# Which mutations improve a nanobody against a GPW/gp25 family protein?

The target is a GPW/gp25 family protein from Cyanophyceae.

Target sequence: MTGRKNLVQAVLNRLHTRQGELAELGHPDYGSRLHELMGELNSDRTRRLAELYLRQCLAQESRIAEVVEVSFEPPQRDLGLQTTLAAQVILRPVDELATIVLNVTLAL

Starting nanobody: EVQLVESGGGLVQAGGSLRLSCVASGITIGSRYMAWYRQPPGNERDWVATILDGITAYADSVKGRFTVSRDNAKNTLYLQMNSLEPEDTATYYCWDDSTNIWGQGTLVTVSS

A model of the two together, with the target as the first chain:
Amino acid sequence: MTGRKNLVQAVLNRLHTRQGELAELGHPDYGSRLHELMGELNSDRTRRLAELYLRQCLAQESRIAEVVEVSFEPPQRDLGLQTTLAAQVILRPVDELATIVLNVTLAL
Amino acid sequence: EVQLVESGGGLVQAGGSLRLSCVASGITIGSRYMAWYRQPPGNERDWVATILDGITAYADSVKGRFTVSRDNAKNTLYLQMNSLEPEDTATYYCWDDSTNIWGQGTLVTVSS
């Protein structure tokens, strides 16, 4: 129980930390580039880049054996306004068959 | 002048394989954010695969069958297409994010 919750929290912390923010503490690669998407439209380009940034960040976490899937909710089109990118990440921890479903939202 | 030129398309039977090439000139492809898209006849352009540094991602419809890669010595982006299906029939385009330049496309036709 605690191991799975610990991994989820560690992943969320890494995703929500700007890569490079901890460089002066000796951790220049820790974090994600997801913050670089702020101010972008929730477009196909943005969602494709967000997936790459998610995979790049999660590849740093040795307790993850595989990122099985990254999917996105489509933007709402009726009102023409969507300022949130909503992703579902399915990952598999090392030495486990069971997966973890992680929901990630990013304000654009 | 920046150019992307695709090649390697053609007619192939279902189950077959093709490798597409996208040769860049005027830029160095390096670790850039680049992609393959495709436009089936009479349809809109769809995303196929992306690459940034060594990280890749694929549309669900091609995952496990297609592989994007690059050869920096030849300044070329590749798309290896295996287990081709008739729905893979499309014009395939190479794209570079930073210049927003597209190639002219290369036609792939998969017969049943």

Structures and outcomes alike are computed, not measured: each change in binding reported here is a prediction, read from how a structure prediction model scores that variant's interface. Residue numbers simply count along each chain as shown.

## T56I

What happens when T56, in the nanobody's CDR2, becomes isoleucine, trading a hydroxyl for a greasier side chain? The comparison is with the template, meaning the best design so far.

Result: T56I scores level with the template, which stays unchanged. Threonine only grazes target L52 and R55, and isoleucine does the same. Position 56 probably sits too far out for its side chain to matter much.

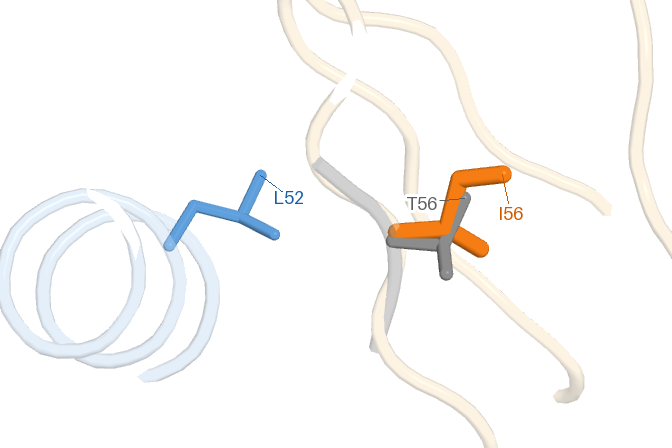
Close-up of T56I, with the old side chain in gray, the new one in orange and target residue L52 in blue. Each close-up shows one of several predicted models, with close polar atoms joined by dashes; the description keeps to bonds found in a majority of the models.

## D53S

Can the acidic D53, also in CDR2, be swapped for the small, neutral serine?

Result: The variant is inferior by the score, and the template is kept. D53 has only a slight contact with target Q56, and with S53 the model finds no placement it trusts. Losing the negative charge may contribute, but so faint a contact does not really explain the drop.

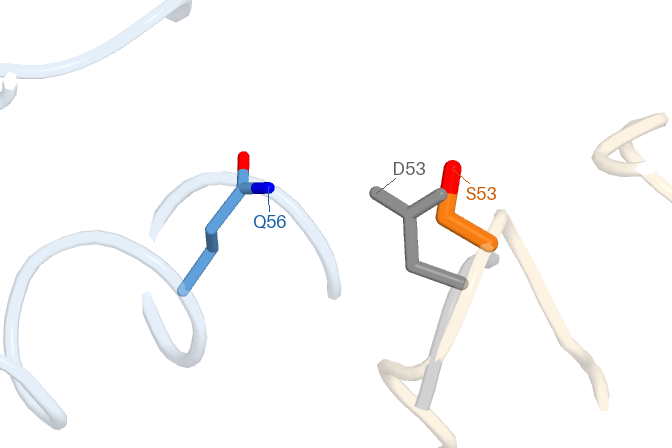
Close-up of D53S beside target residue Q56.

## Y33L

Y33 sits in CDR1. Does leucine, which is greasy but has neither ring nor hydroxyl, serve in its place?

Result: Predicted affinity decreases sharply, so the template keeps Y33. The tyrosine packs against target L49 and L52, and its side chain hydrogen-bonds to the backbone of target R45 and L49. With L33 no reliable interface is predicted. A likely reason is that leucine cannot replace the broad aromatic surface.

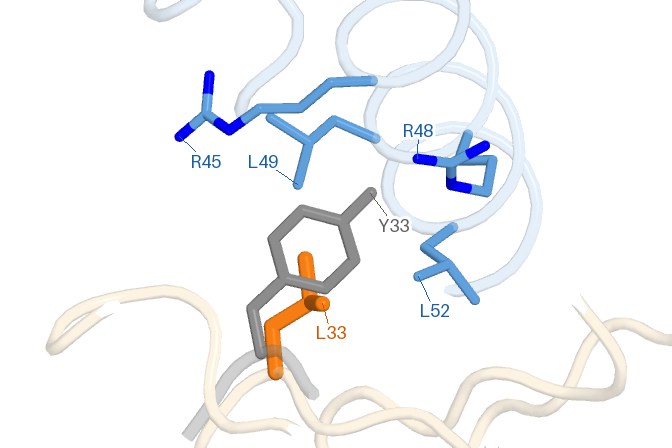
Close-up of Y33L with target residues R45, R48, L49 and L52.

## L52I

L52 lies in the middle of CDR2. What does isoleucine do there, with the same atoms branched differently?

Result: This variant scores far below the template and is not carried forward. The binder's L52 packs on target L52 and Y53, whereas the model cannot settle on a pose for I52. The two side chains are equally greasy and equal in size, so the contacts alone don't account for so large a loss.

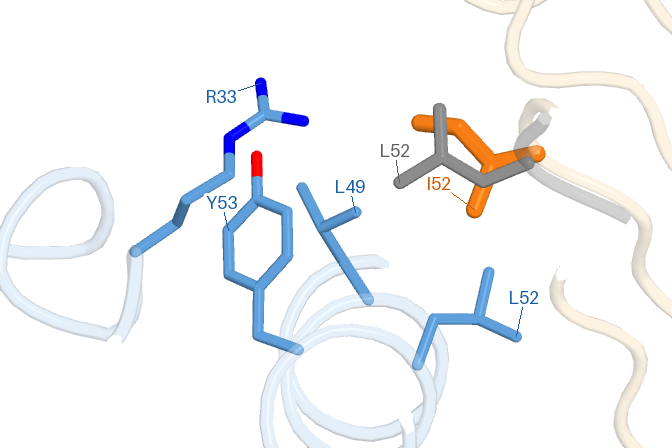
Close-up of L52I, laid onto the earlier design's pose, with target residues R33, L49, L52 and Y53.

## I51S + L52F

Two neighboring CDR2 residues change together here: I51 becomes the small, polar serine, and L52 the larger, aromatic phenylalanine. How does the pair fare?

Result: Far worse than the template, which stands. Before the change, I51 lightly touches target L52, while the binder's L52 packs on target L52 and Y53. Afterwards neither new residue has a dependable position. One mutation removes greasy surface and the other adds bulk; this variant cannot show which does the harm.

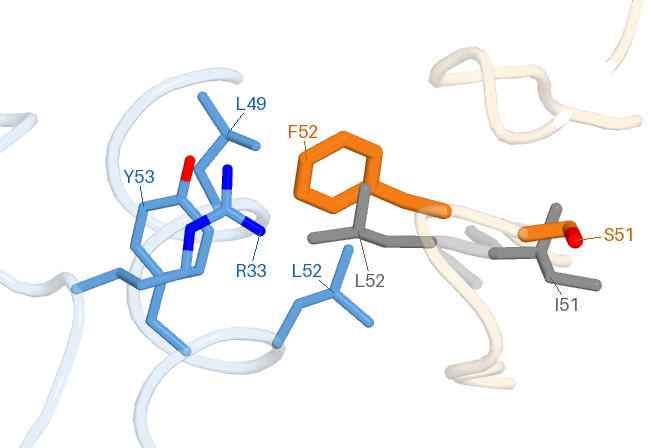
Close-up of I51S + L52F with target residues R33, L49, L52 and Y53.

## A57F

A57 is a small residue near the end of CDR2. Is there room for a large aromatic ring?

Result: The model predicts a large loss, and A57 remains in the template. Alanine packs against target E51, but the phenylalanine variant yields no trustworthy pose. The ring is probably too big for a place that alanine fills with a single methyl group.

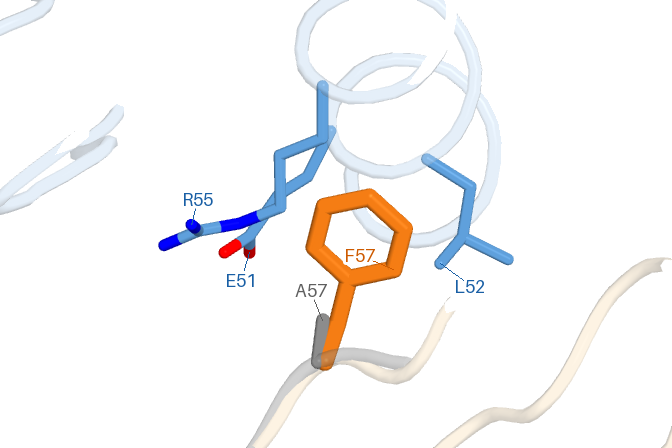
Close-up of A57F, laid onto the earlier design's pose, with target residues E51, L52 and R55.

## L52Y

Position 52 again: what if the leucine becomes tyrosine, which brings both a ring and a hydroxyl?

Result: Predicted affinity falls steeply, and the template does not change. The leucine's packing on target L52 and Y53 gives way to an interface the model cannot place with confidence. Tyrosine is bulkier and more polar than leucine, and either property could be the problem.

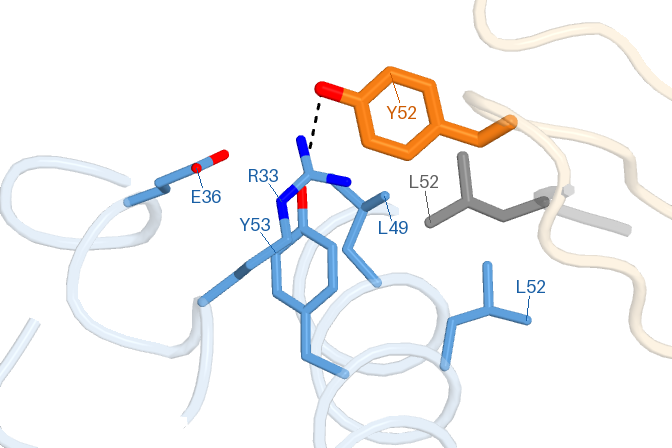
Close-up of L52Y with target residues R33, E36, L49, L52 and Y53.

## I55T

I55 is another greasy CDR2 residue. Does the smaller threonine, with its hydroxyl, do as well?

Result: I55T scores above the template and becomes the new one. Both side chains pack on target L52, R55 and Q56, but T55 also forms a hydrogen bond with target Q56. The likely benefit is a polar group facing a polar neighbor, with the packing kept.

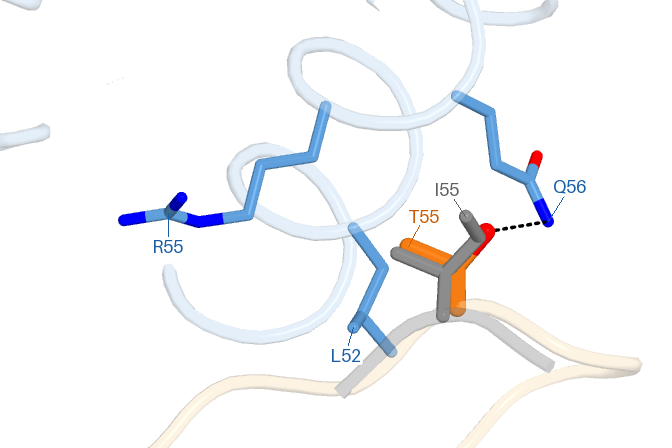
Close-up of I55T with target residues L52, R55 and Q56.

## Y33F

With T55 in place, Y33 in CDR1 is tested again. What if it loses only its hydroxyl and keeps its ring?

Result: The variant is superior by the score, so F33 joins the template. The tyrosine's hydrogen bonds to the backbone of target R45 and L49 disappear, yet F33 still packs on target L49 and L52 and now on target R48 too. The ring seems to matter more here than the hydroxyl.

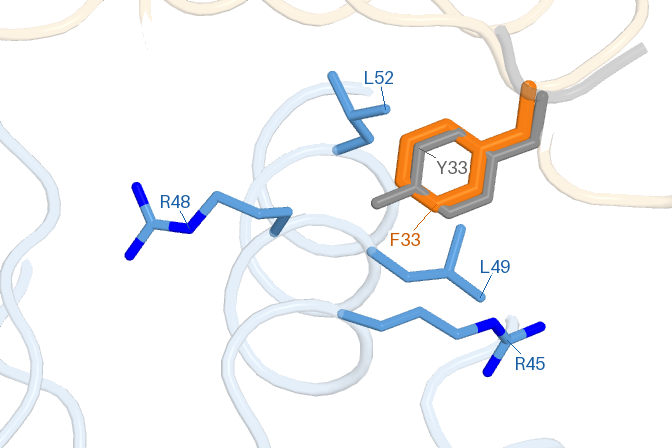
Close-up of Y33F with target residues R45, R48, L49 and L52.

## A57V

Valine is a gentler enlargement of A57 than phenylalanine. Is it small enough?

Result: No; predicted affinity decreases greatly and A57 stays. V57 keeps the contact with target E51 and adds one with target L52, while the binder's T55 hydrogen-bonds to target Q56. Elsewhere, however, F33 no longer packs on target R48, and Y37 loses its hydrogen bond to target D44. Even modest extra bulk at 57 may disturb the fit around it.

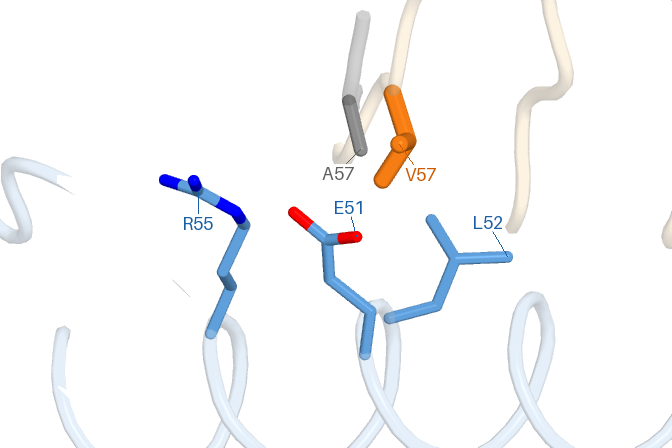
Close-up of A57V with target residues E51, L52 and R55.

## T50S + G54D

Two CDR2 mutations arrive together: T50 loses a methyl group as serine, and G54 gains an acidic side chain as aspartate. What is their joint effect?

Result: The pair scores above the template, and both are carried forward. T50 packs on target R48 and L52, while S50 keeps only target L52. Neither G54 nor D54 has a steady contact with the target. The contacts therefore don't explain the gain, and the credit cannot be divided between the two mutations.

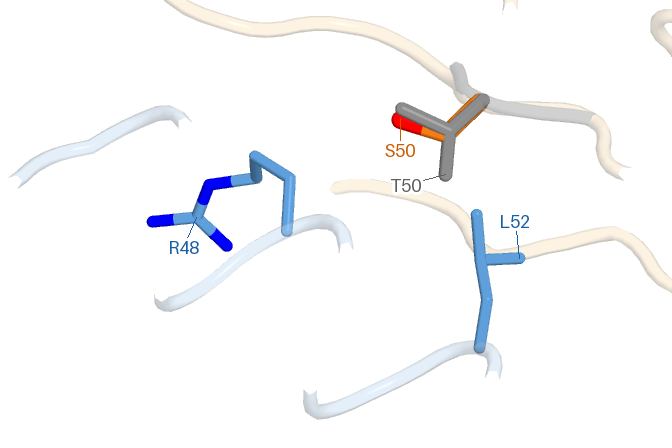
Close-up of T50S, from the variant T50S + G54D, with target residues R48 and L52.

## L52D

On the updated template, can position 52 carry a negative charge instead of a greasy side chain?

Result: This variant is far inferior by the score, and L52 is retained. The leucine now packs on target L52, Y53 and Q56; with D52 the model commits to no pose. A charged group is probably a poor replacement for a side chain resting partly on greasy target surface.

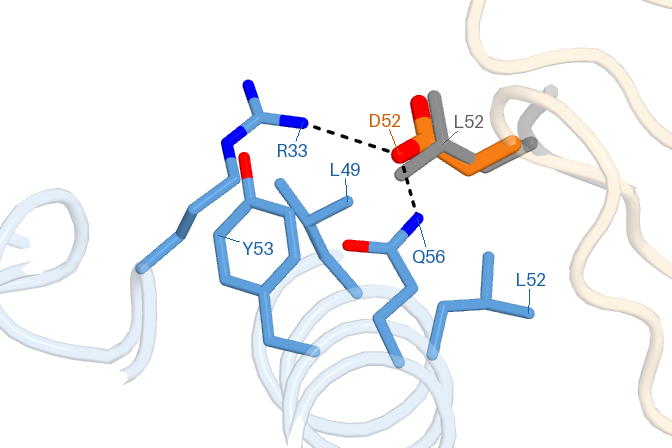
Close-up of L52D with target residues R33, L49, L52, Y53 and Q56.

## L52F

How does phenylalanine do at position 52 when I51 is left alone?

Result: It scores below the template, so leucine stays. F52 in fact touches more of the target, packing on R33, L49, L52 and Y53, and its backbone hydrogen-bonds to target Q56. Meanwhile the binder's K63 loses its hydrogen bond to the backbone of target V68. The larger ring may gain local contact at the expense of the fit elsewhere.

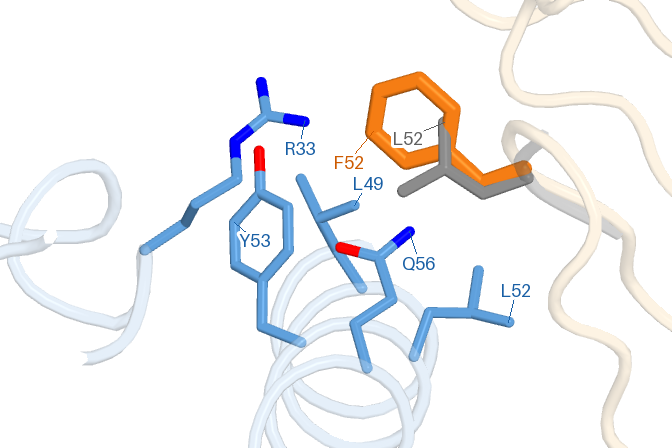
Close-up of L52F with target residues R33, L49, L52, Y53 and Q56.

## D97V

D97 is an acidic residue in CDR3. Can the uncharged, greasy valine stand in for it?

Result: Predicted affinity drops severely, and the template keeps D97. The aspartate forms a salt bridge with target R45. Valine cannot, and its variant gives no pose worth trusting. Leaving the arginine without its opposite charge is the likely cost.

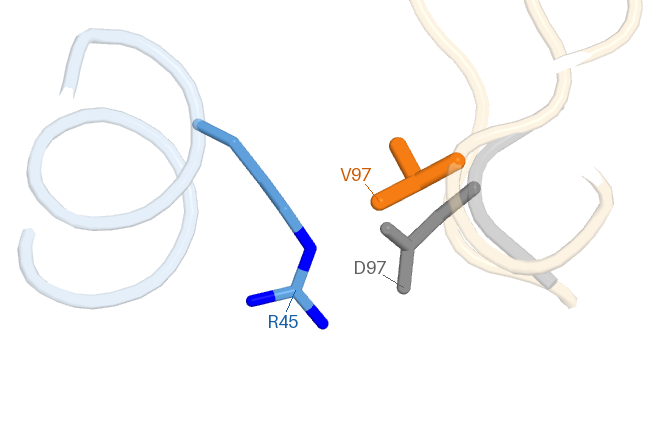
Close-up of D97V, laid onto the earlier design's pose, with target residue R45.

## I51V

What does trimming I51 in CDR2 to valine, one carbon shorter, change?

Result: Almost nothing: the variant ranks alongside the template, which is left as it is. Isoleucine and valine both touch target L52 only lightly. So small a change between two greasy side chains probably has little to act on.

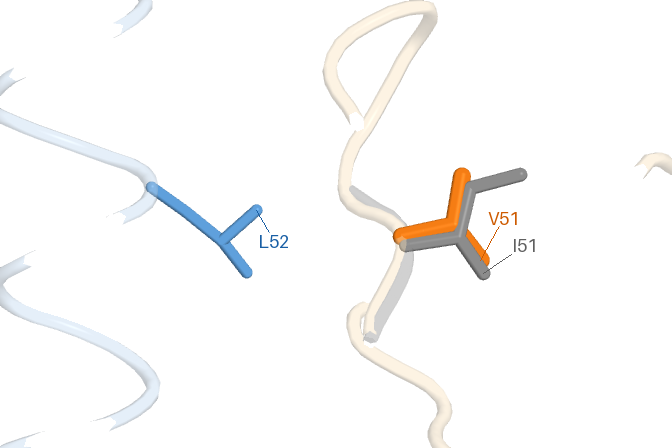
Close-up of I51V beside target residue L52.

## L52I on the updated template

Isoleucine returns to position 52, now alongside F33, S50, D54 and T55. Does the new background alter its effect?

Result: It does, since this time the variant roughly matches the template, though it does not replace it. I52 packs only on target L52, giving up the leucine's contacts with target Y53 and Q56. Nearby, the binder's D53 gains a salt bridge with target R33, which may offset that loss.

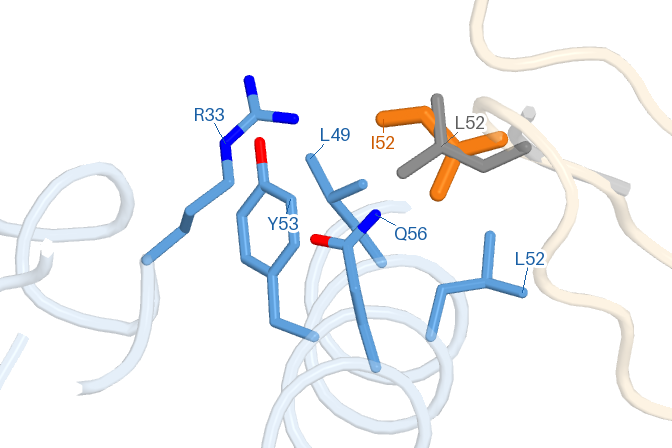
Close-up of L52I with target residues R33, L49, L52, Y53 and Q56.

## The final design

Which design comes out on top? It is the template carrying Y33F, T50S, G54D and I55T, and it scores far above the starting nanobody.

Final nanobody: EVQLVESGGGLVQAGGSLRLSCVASGITIGSRFMAWYRQPPGNERDWVASILDDTTAYADSVKGRFTVSRDNAKNTLYLQMNSLEPEDTATYYCWDDSTNIWGQGTLVTVSS

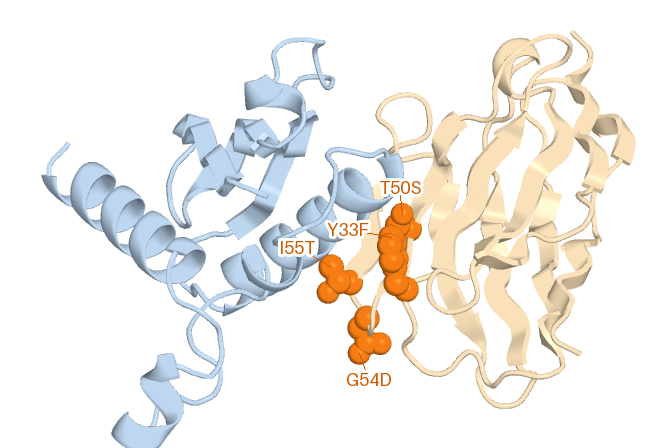
The whole final complex, with the target in pale blue, the binder in pale orange and the side chains that differ from the start as orange spheres.

## What does this target want from a binder?

The predictions favor an aromatic side chain at 33, resting on target R48, L49 and L52. Phenylalanine outscores tyrosine there, and leucine fails badly.

Position 52 favors leucine against target L52, Y53 and Q56. Isoleucine is tolerated only in the later background, while phenylalanine, tyrosine and aspartate all cost predicted affinity. Position 55 favors threonine over isoleucine: it packs on target L52, R55 and Q56, and can hydrogen-bond to Q56, although that bond is absent from the final model.

Position 57, against target E51, should stay small, as both valine and phenylalanine score far worse. An acid at 97 suits target R45, and valine is the only replacement tested. Aspartate also looks preferable to serine at 53, for reasons that are less clear.

S50 and D54 help as a pair, with their separate shares unknown. Positions 51 and 56 tolerate the single mutations I51V and T56I without gain. What to avoid, then, is bulk at 57, a ring or charge at 52, and the loss of the ring at 33 or the acid at 97.